# Substitutions in a minibinder against UreE

The target is urease accessory protein UreE from Corynebacterium glutamicum.

Target sequence: MIITAIDTNIYDQPEFVEGRDVIGVRFEDLVLDKRIQRVALSGGEELGLRLNHGHPILREGDVLKADDKTVFVVEIIPTDVLVITPSDIHQMGFVAHSLGNRHLPAQFSKPGELTEKAAMIVQYDHTVVSFLDDHDIEYQRTELVPPIPFRHSGHTH

Starting binder: NEKAKERFEKALKLAQYMLEYYMAPDSSDEARERLYRLLSRIIHRAAFQGLLTKENKEILIGLLESAAEKEKNEELKAKYEELLEFVKSQ

Predicted starting complex, target first:
């Protein structure tokens, strides 16, 4: 079975789940922007994604397939991350440049989106923790679904 | 903070719709496991964002107690009870 479009999201239309089992199809963060991929369902069936060029990034709750009893939705696997909240724009510039030189995939959230302050989000790494501690940069380690997928270095050829 | 509150409210509404379905006797273990993961995600995200107000905790406790009471799978029931303890400790 091949999916060429995604038109519905259960967070936007929660009534869509009425009378249906909601089954999560689990995706790693790094594959959410792949428009062409294969995914396995719990029953051993495989879905092919062949989304049009320019499709939006897959979101938590996107409907992949539905019938009158069941809806299969995107479920993003939470990632062990560091949520870095520098004290000002100068410190944000410093940390983003320093960690960017390591080629770490990163995301950024605006004030109020995830944390009160603007944040830089990277995957957990103990050497990053050491760097942040050494420079007195505030952060929290947590497990979450990032606001946007982490960029993958081989992704943008 | 308004975007975080909106996301939390949407996620709670979705959880309520899914829980109403679990009043039906034919829900699958997989679907109930999805509801658990949704509730766990909502709760831990809300704790992280400082959204576990007295009012929000009462709503979540109500949802968790209902889910645990109805849950027939003993492992999943224990997970709901553990999550309920987490909310109460916040």
């Amino acid at each position: 079975m091949i999916i060429t479009a995604i038109d519905t999201n259960i967070y936007d239309q929660p009534e869509f789940v009425e009378g249906r089992d909601v089954i999560g199809v689990r995706f790693e963060d790094l594959v959410l922007d792949k428009r062409i991929q294969r995914v396995a369902l719990s029953g051993g069936e495989e879905l092919g994604l062949r989304l049009n060029h320019g499709h939006p990034i897959l979101r938590e709750g996107d409907v992949l397939k539905a019938d009158d009893k069941t809806v299969f939705v995107v479920e993003i696997i939470p990632t062990d991350v560091l949520v870095i909240t520098p004290s000002d724009i100068h410190q944000m510039g410093f940390v983003a440049h320093s960690l960017g030189n390591r080629h770490l995939p990163a995301q950024f959230s605006k004030p109020g989106e995830l944390t009160e302050k603007a944040a830089m989000i990277v995957q957990y790494d103990h050497t990053v923790v050491s760097f942040l501690d050494d420079h007195d940069i505030e952060y929290q380690r947590t497990e979450l679904v990032p606001p946007i997928p982490f960029r993958h270095s081989g992704h943008t050829h | 903070n308004e975007k975080a509150k909106e996301r939390f409210e949407k996620a709670l509404k979705l959880a309520q719709y899914m829980l109403e379905y679990y009043m039906a006797p034919d829900s699958s273990d997989e679907a109930r496991e999805r509801l658990y993961r949704l509730l766990s995600r909502i709760i831990h995200r809300a704790a992280f964002q400082g959204l576990l107000t007295k009012e929000n905790k009462e709503i979540l406790i109500g949802l968790l107690e209902s889910a645990a009471e109805k849950e027939k799978n003993e492992e999943l029931k224990a997970k709901y009870e553990e999550l309920l303890e987490f909310v109460k400790s916040q």

All structures and binding effects here are computed predictions that would need testing by experiment.

Trial 1. Swap in tyrosine for the binder's Leu14 and lysine for its Tyr21, and predicted binding ends up far weaker. Both sit on helix 1, where Leu14 rests against target Ile10, Tyr11 and Pro14, and Tyr21 hydrogen-bonds to target Asp21. The variant has no reliable placement, so its contacts cannot tell us which substitution hurts.

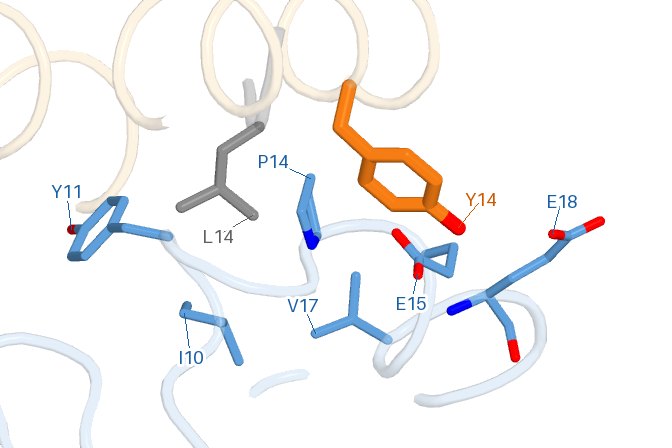
Tyrosine in place of Leu14 near target Ile10, Tyr11 and Pro14, with the old side chain gray, the new one orange and target residues blue. Dashes in these pictures mark polar contacts in a single prediction; the description keeps to bonds found in a majority of the models.

Trial 2. With phenylalanine in place of Glu30 and valine in place of Gln49, the computed verdict is strongly detrimental. At opposite ends of helix 2, Glu30 hydrogen-bonds to target Ser42 and Gln49 touches target Leu114. Phenylalanine cannot make that bond, which may matter, but the new arrangement is too uncertain to interpret.

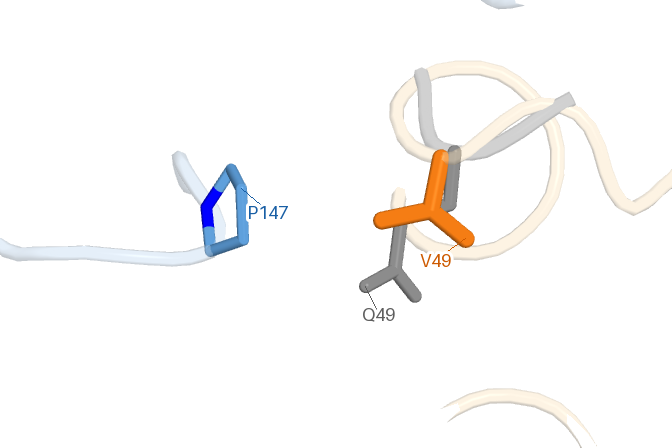
Valine in place of Gln49 near target Pro147, with the old binder overlaid on the new pose.

Trial 3. Taken on its own, valine in place of Phe48 is predicted to favor binding. The ring touches target Val83, Leu114, Thr115, Gln140 and Thr142; valine keeps only Leu114 and Thr142, while binder Arg45 gains target Leu144. A smaller side chain may let helix 2 settle more comfortably. This design replaces the starting one as the baseline.

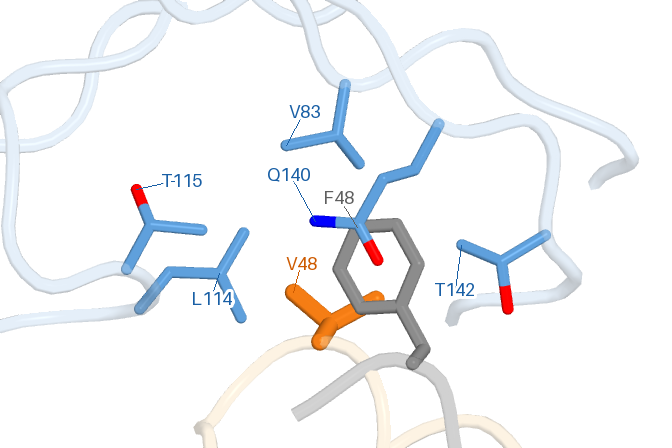
Valine in place of Phe48, with target Val83, Leu114, Thr115, Gln140 and Thr142.

Trial 4. Isoleucine in place of Tyr17, with asparagine in place of Arg37, makes predicted binding weaker. Isoleucine keeps target Pro14 and Glu18 but loses Glu15, asparagine gives up the salt bridge to target Glu75, and the binder shifts. The lost charge pair is a plausible cause, though neither substitution is isolated.

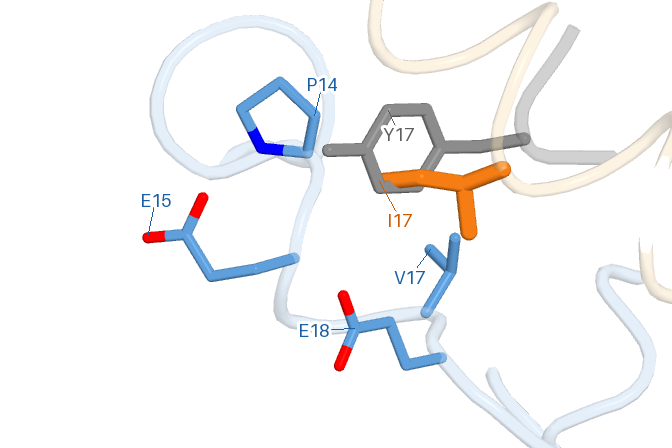
Isoleucine in place of Tyr17, with target Pro14, Glu15 and Glu18.

Trial 5. Swap in tryptophan for Lys13 and methionine for Arg45, and modelled binding ends up much weaker. Tryptophan extends from target Pro14 to Glu15 and Glu18, and methionine from target Leu144 through Pro147. However, binder Lys10 loses its salt bridge to target Asp12, so the added packing may come at the expense of existing interactions.

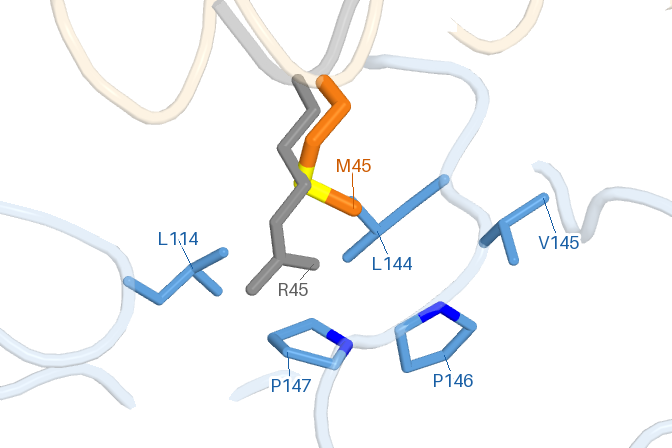
Methionine in place of Arg45, with target Leu114 and Leu144 through Pro147.

Trial 6. For tyrosine in place of Leu14 and glutamine in place of Glu30, the predicted effect is detrimental. The binder adopts a different pose, with tyrosine leaving target Ile10 and Tyr11 and hydrogen-bonding to Glu18. Glutamine loses target Ile23 and Ser42. Either substitution could drive the rearrangement.

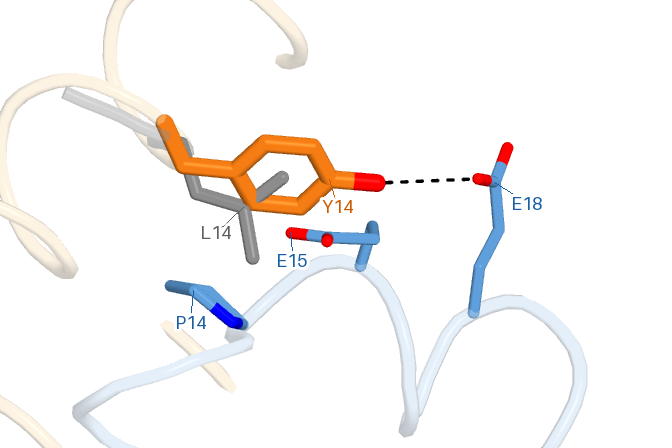
Tyrosine in place of Leu14 near target Pro14, Glu15 and Glu18, with the old binder overlaid on the new pose.

Trial 7. Taken together, phenylalanine in place of Leu38 and isoleucine in place of Val48 are predicted to disfavor binding strongly. Position 38 still touches target Tyr11, and isoleucine adds target Gln140. Elsewhere, polar bonds to target Asp12 and Asp21 disappear, suggesting that the extra bulk disturbs the fit.

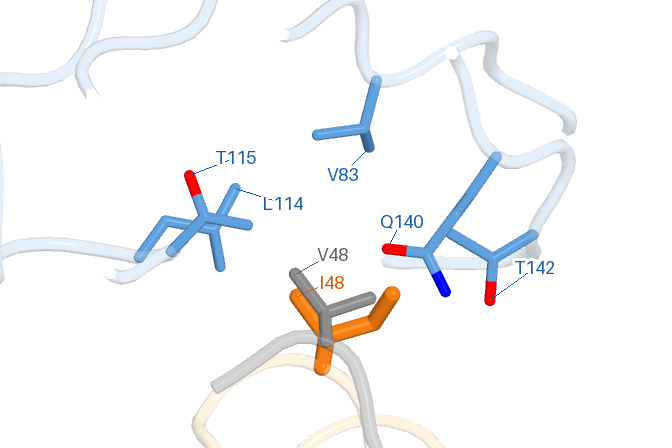
Isoleucine in place of Val48, with target Leu114, Gln140 and Thr142.

Trial 8. Histidine in place of Tyr21 makes predicted binding essentially no different. In this baseline the tyrosine only grazes target Gly19, and histidine leans on target Glu18 instead. Such a lightly engaged ring probably has little to lose. The baseline keeps tyrosine.

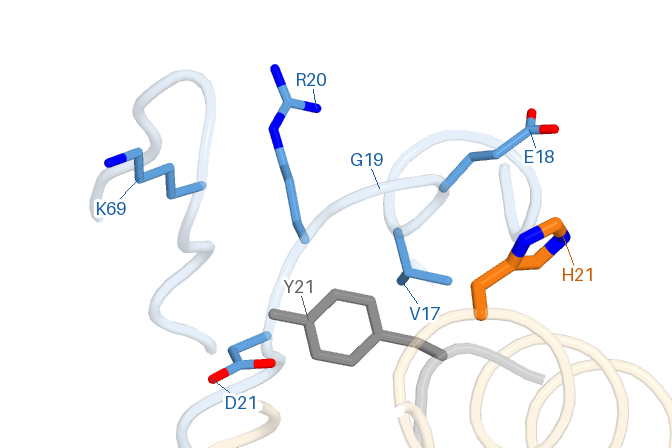
Histidine in place of Tyr21, with target Glu18, Gly19, Arg20 and Asp21.

Trial 9. Swap in methionine for Arg34 and histidine for Arg41, and the design is expected to bind much like the baseline, which stays. The arginines' salt bridges to target Glu60 and Glu75 give way to packing, methionine against target Val22, Gly24 and Glu75 and histidine against target Pro78. That packing may offset the loss, since salt bridges pay a price for shedding water.

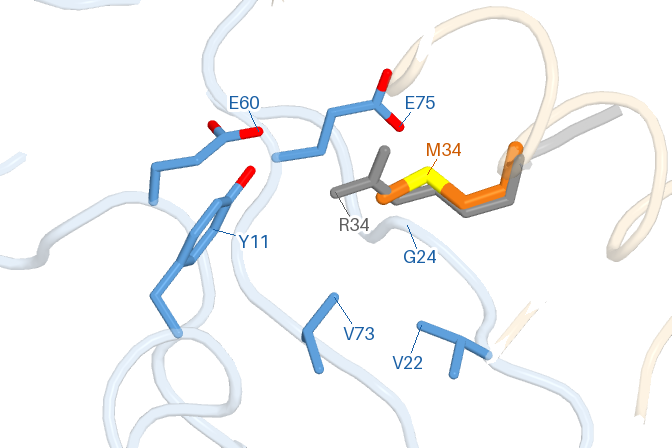
Methionine in place of Arg34, with target Val22, Gly24, Glu60 and Glu75.

Trial 10. For phenylalanine in place of Leu38 alone, the computed verdict is strongly detrimental. Leucine sits against target Tyr11, whereas the ring hardly reaches it, and contacts with target Asp12, Asp21 and Ile23 are lost elsewhere. The rigid ring seems to fit poorly midway along helix 2, which could also account for trial 7.

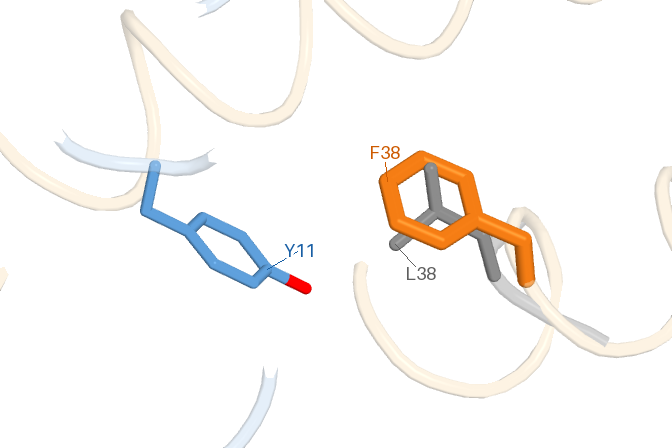
Phenylalanine in place of Leu38, with target Tyr11.

Trial 11. Taken together, serine in place of Arg34 and phenylalanine in place of Leu38 are predicted to disfavor binding. Serine trades arginine's salt bridges for a hydrogen bond to the backbone of target Gly24, and position 38 moves from target Tyr11 to Glu60 and Val73. The loss is smaller than with phenylalanine alone, perhaps because serine frees room for the ring.

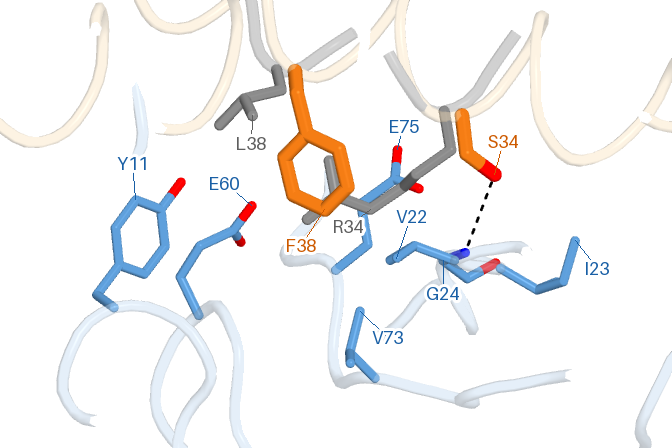
Serine in place of Arg34 and phenylalanine in place of Leu38, with target Tyr11, Gly24, Glu60 and Val73.

Trial 12. Tryptophan in place of Tyr17 makes modelled binding far weaker. It keeps target Pro14, Glu15 and Glu18 and adds target Val17, but binder Lys13 and Leu14 both lose Pro14, and the salt bridge to target Asp12 breaks. The larger ring may pry its neighbors away from the target helix.

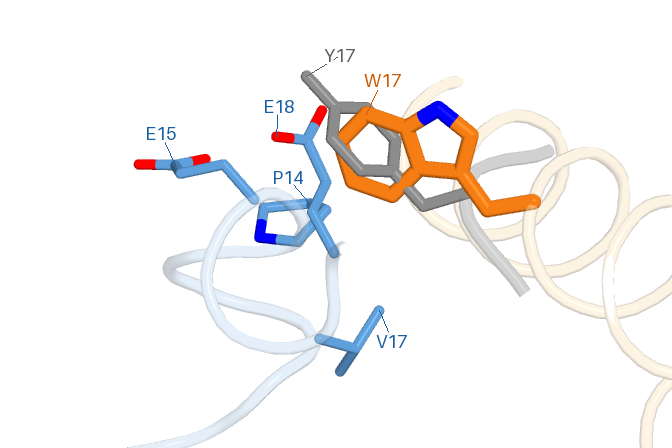
Tryptophan in place of Tyr17, with target Pro14, Glu15, Val17 and Glu18.

Trial 13. Swap in tryptophan for Glu30 and histidine for Val48, and predicted binding ends up far weaker. In the baseline, glutamate meets target Ile23 and Ser42, and valine meets target Leu114 and Thr142. Both replacements are bulkier, but without a trustworthy pose, crowding remains a guess.

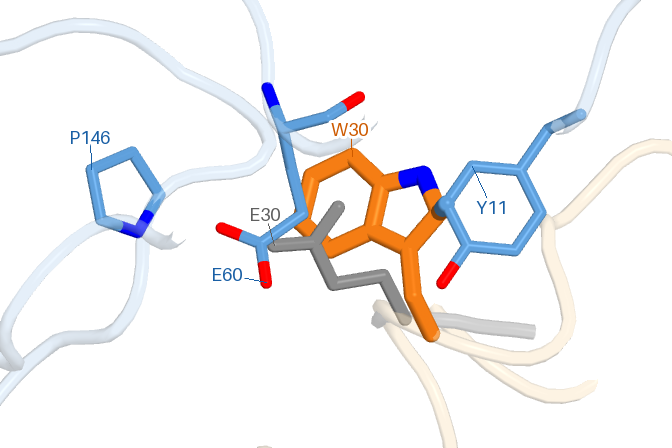
Tryptophan in place of Glu30 near target Tyr11, Glu60 and Pro146, with the old binder overlaid on the new pose.

Trial 14. With phenylalanine in place of Leu38 and leucine in place of Val48, the predicted effect is strongly detrimental. Position 38 keeps target Tyr11, position 48 exchanges target Thr142 for Val83 and Thr115, and binder Leu14 loses target Tyr11 and Pro14. Since phenylalanine is so costly alone, this says little about leucine at 48.

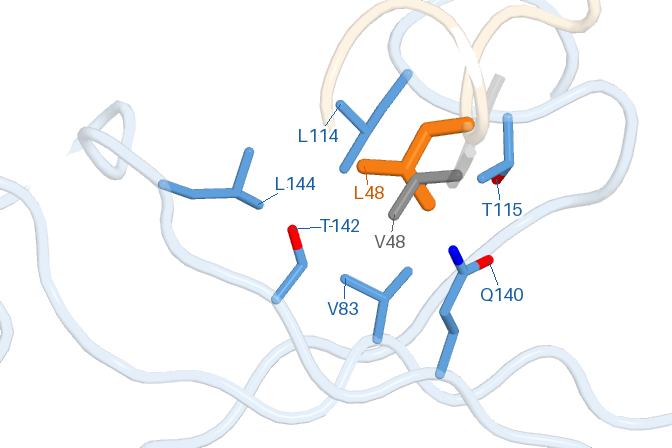
Leucine in place of Val48, with target Val83, Leu114, Thr115 and Thr142.

Trial 15. Taken together, tryptophan in place of Ser28 and leucine in place of Ala31 are predicted to disfavor binding strongly. Ser28, in the loop between the helices, hydrogen-bonds to target Asp21, and Ala31 lies against the same residue. This close approach probably needs small side chains, although the variant cannot be placed with confidence.

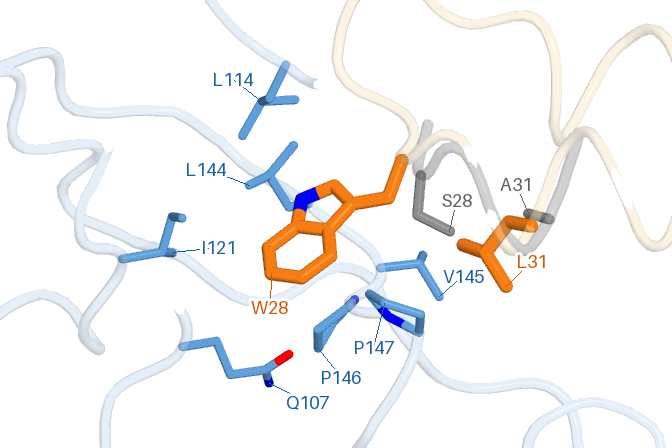
Tryptophan in place of Ser28 and leucine in place of Ala31 near target Leu114 and Leu144 through Pro147, with the old binder overlaid on the new pose.

Trial 16. Threonine in place of Ala11 makes computed binding far weaker. Alanine's methyl group tucks against target Tyr11, and no dependable pose emerges with threonine. Its branched, polar side chain may crowd that ring or suit helix 1 less well.

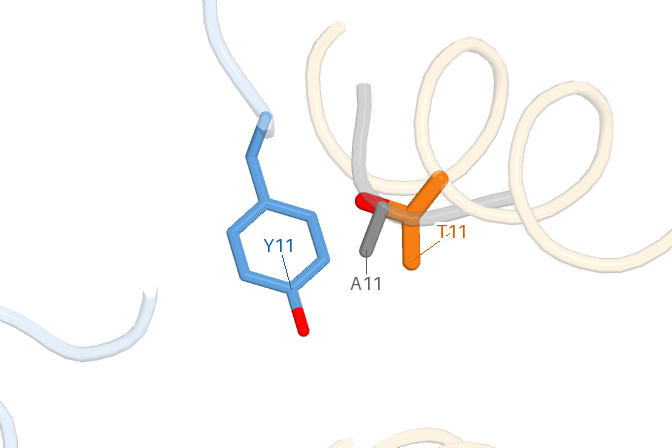
Threonine in place of Ala11, with target Tyr11.

Trial 17. Swap in arginine for Lys10 and serine for Arg34, and predicted binding ends up stronger. Position 10 loses its salt bridge to target Asp12 and just brushes Tyr11. Serine touches target Ile23 and hydrogen-bonds to the Gly24 backbone, while binder Arg41 takes over the salt bridge to target Glu75. A short polar residue may suit this target strand, but neither substitution can be credited alone. Both enter the baseline.

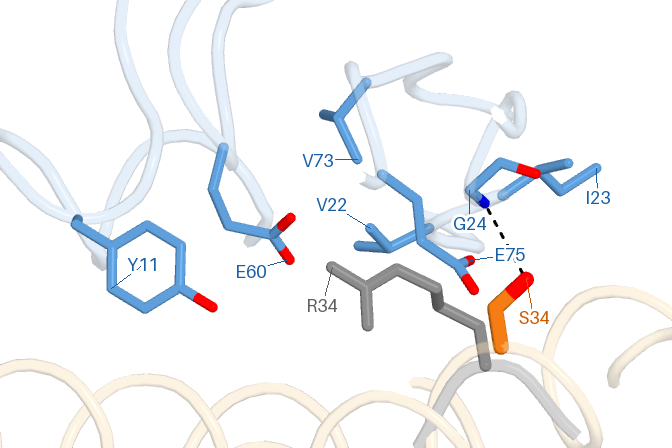
Serine in place of Arg34, with target Ile23, Gly24, Glu60 and Glu75.

Trial 18. For valine in place of Tyr17 and asparagine in place of His44, the computed verdict is beneficial. Position 17 moves from target Pro14 and Glu15 to target Val17 and Glu18. Where histidine only skims target Thr142 and Glu143, asparagine hydrogen-bonds to the Glu143 backbone. Compact packing, the new bond or both may explain the gain, and both substitutions are kept.

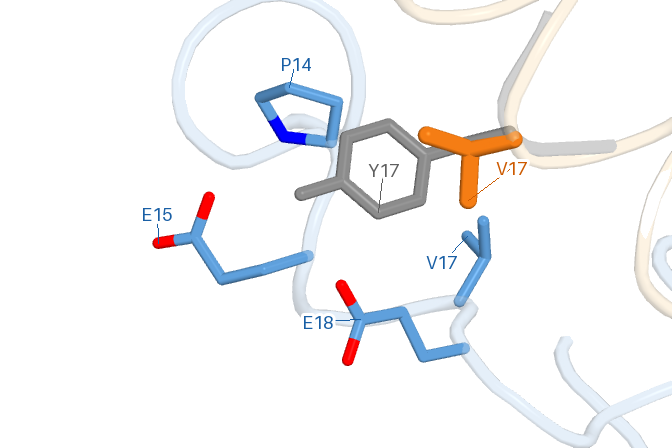
Valine in place of Tyr17, with target Pro14, Glu15, Val17 and Glu18.

The best design comes from trial 18. It carries Arg10, Val17, Ser34, Asn44 and Val48, has a confidently modelled interface, and is predicted to bind far better than the start.

Final binder: NEKAKERFERALKLAQVMLEYYMAPDSSDEARESLYRLLSRIINRAAVQGLLTKENKEILIGLLESAAEKEKNEELKAKYEELLEFVKSQ

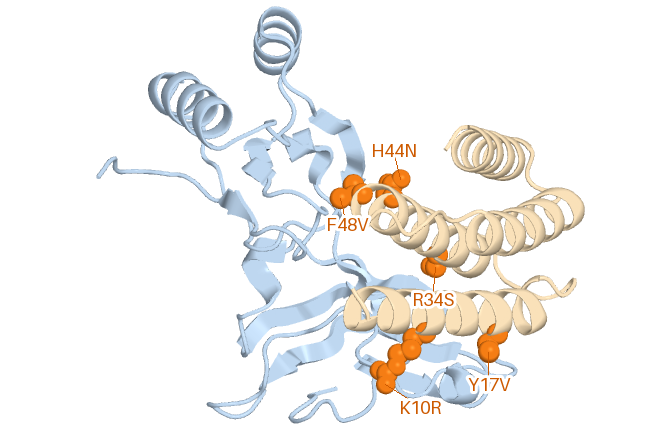
The final complex, with the target pale blue, the binder pale orange and side chains that differ from the start as orange spheres.

On the binder's helix 1, the predictions favor compact nonpolar side chains: Ala11 against target Tyr11, Leu14 against target Ile10, Tyr11 and Pro14, and valine at 17. They also favor keeping a positive charge at 10, where arginine pairs with target Asp12 in the final model. Around the loop, they favor keeping small Ser28 and Ala31 beside target Asp21, and Glu30 bonded to target Ser42.

On helix 2, the favored design has short polar residues at 34 and 44 that bond to the target backbone, though each was accepted alongside another substitution. Arginines at 37 and 41 face the target's acidic Glu60 and Glu75 patch, and valine at 48 suits the surface around target Leu114 better than phenylalanine. The clearest things to avoid are threonine at 11, tryptophan at 17 and phenylalanine at 38. Overall, the predictions favor side chains that fit without displacing their neighbors over larger ones that simply touch more of the target.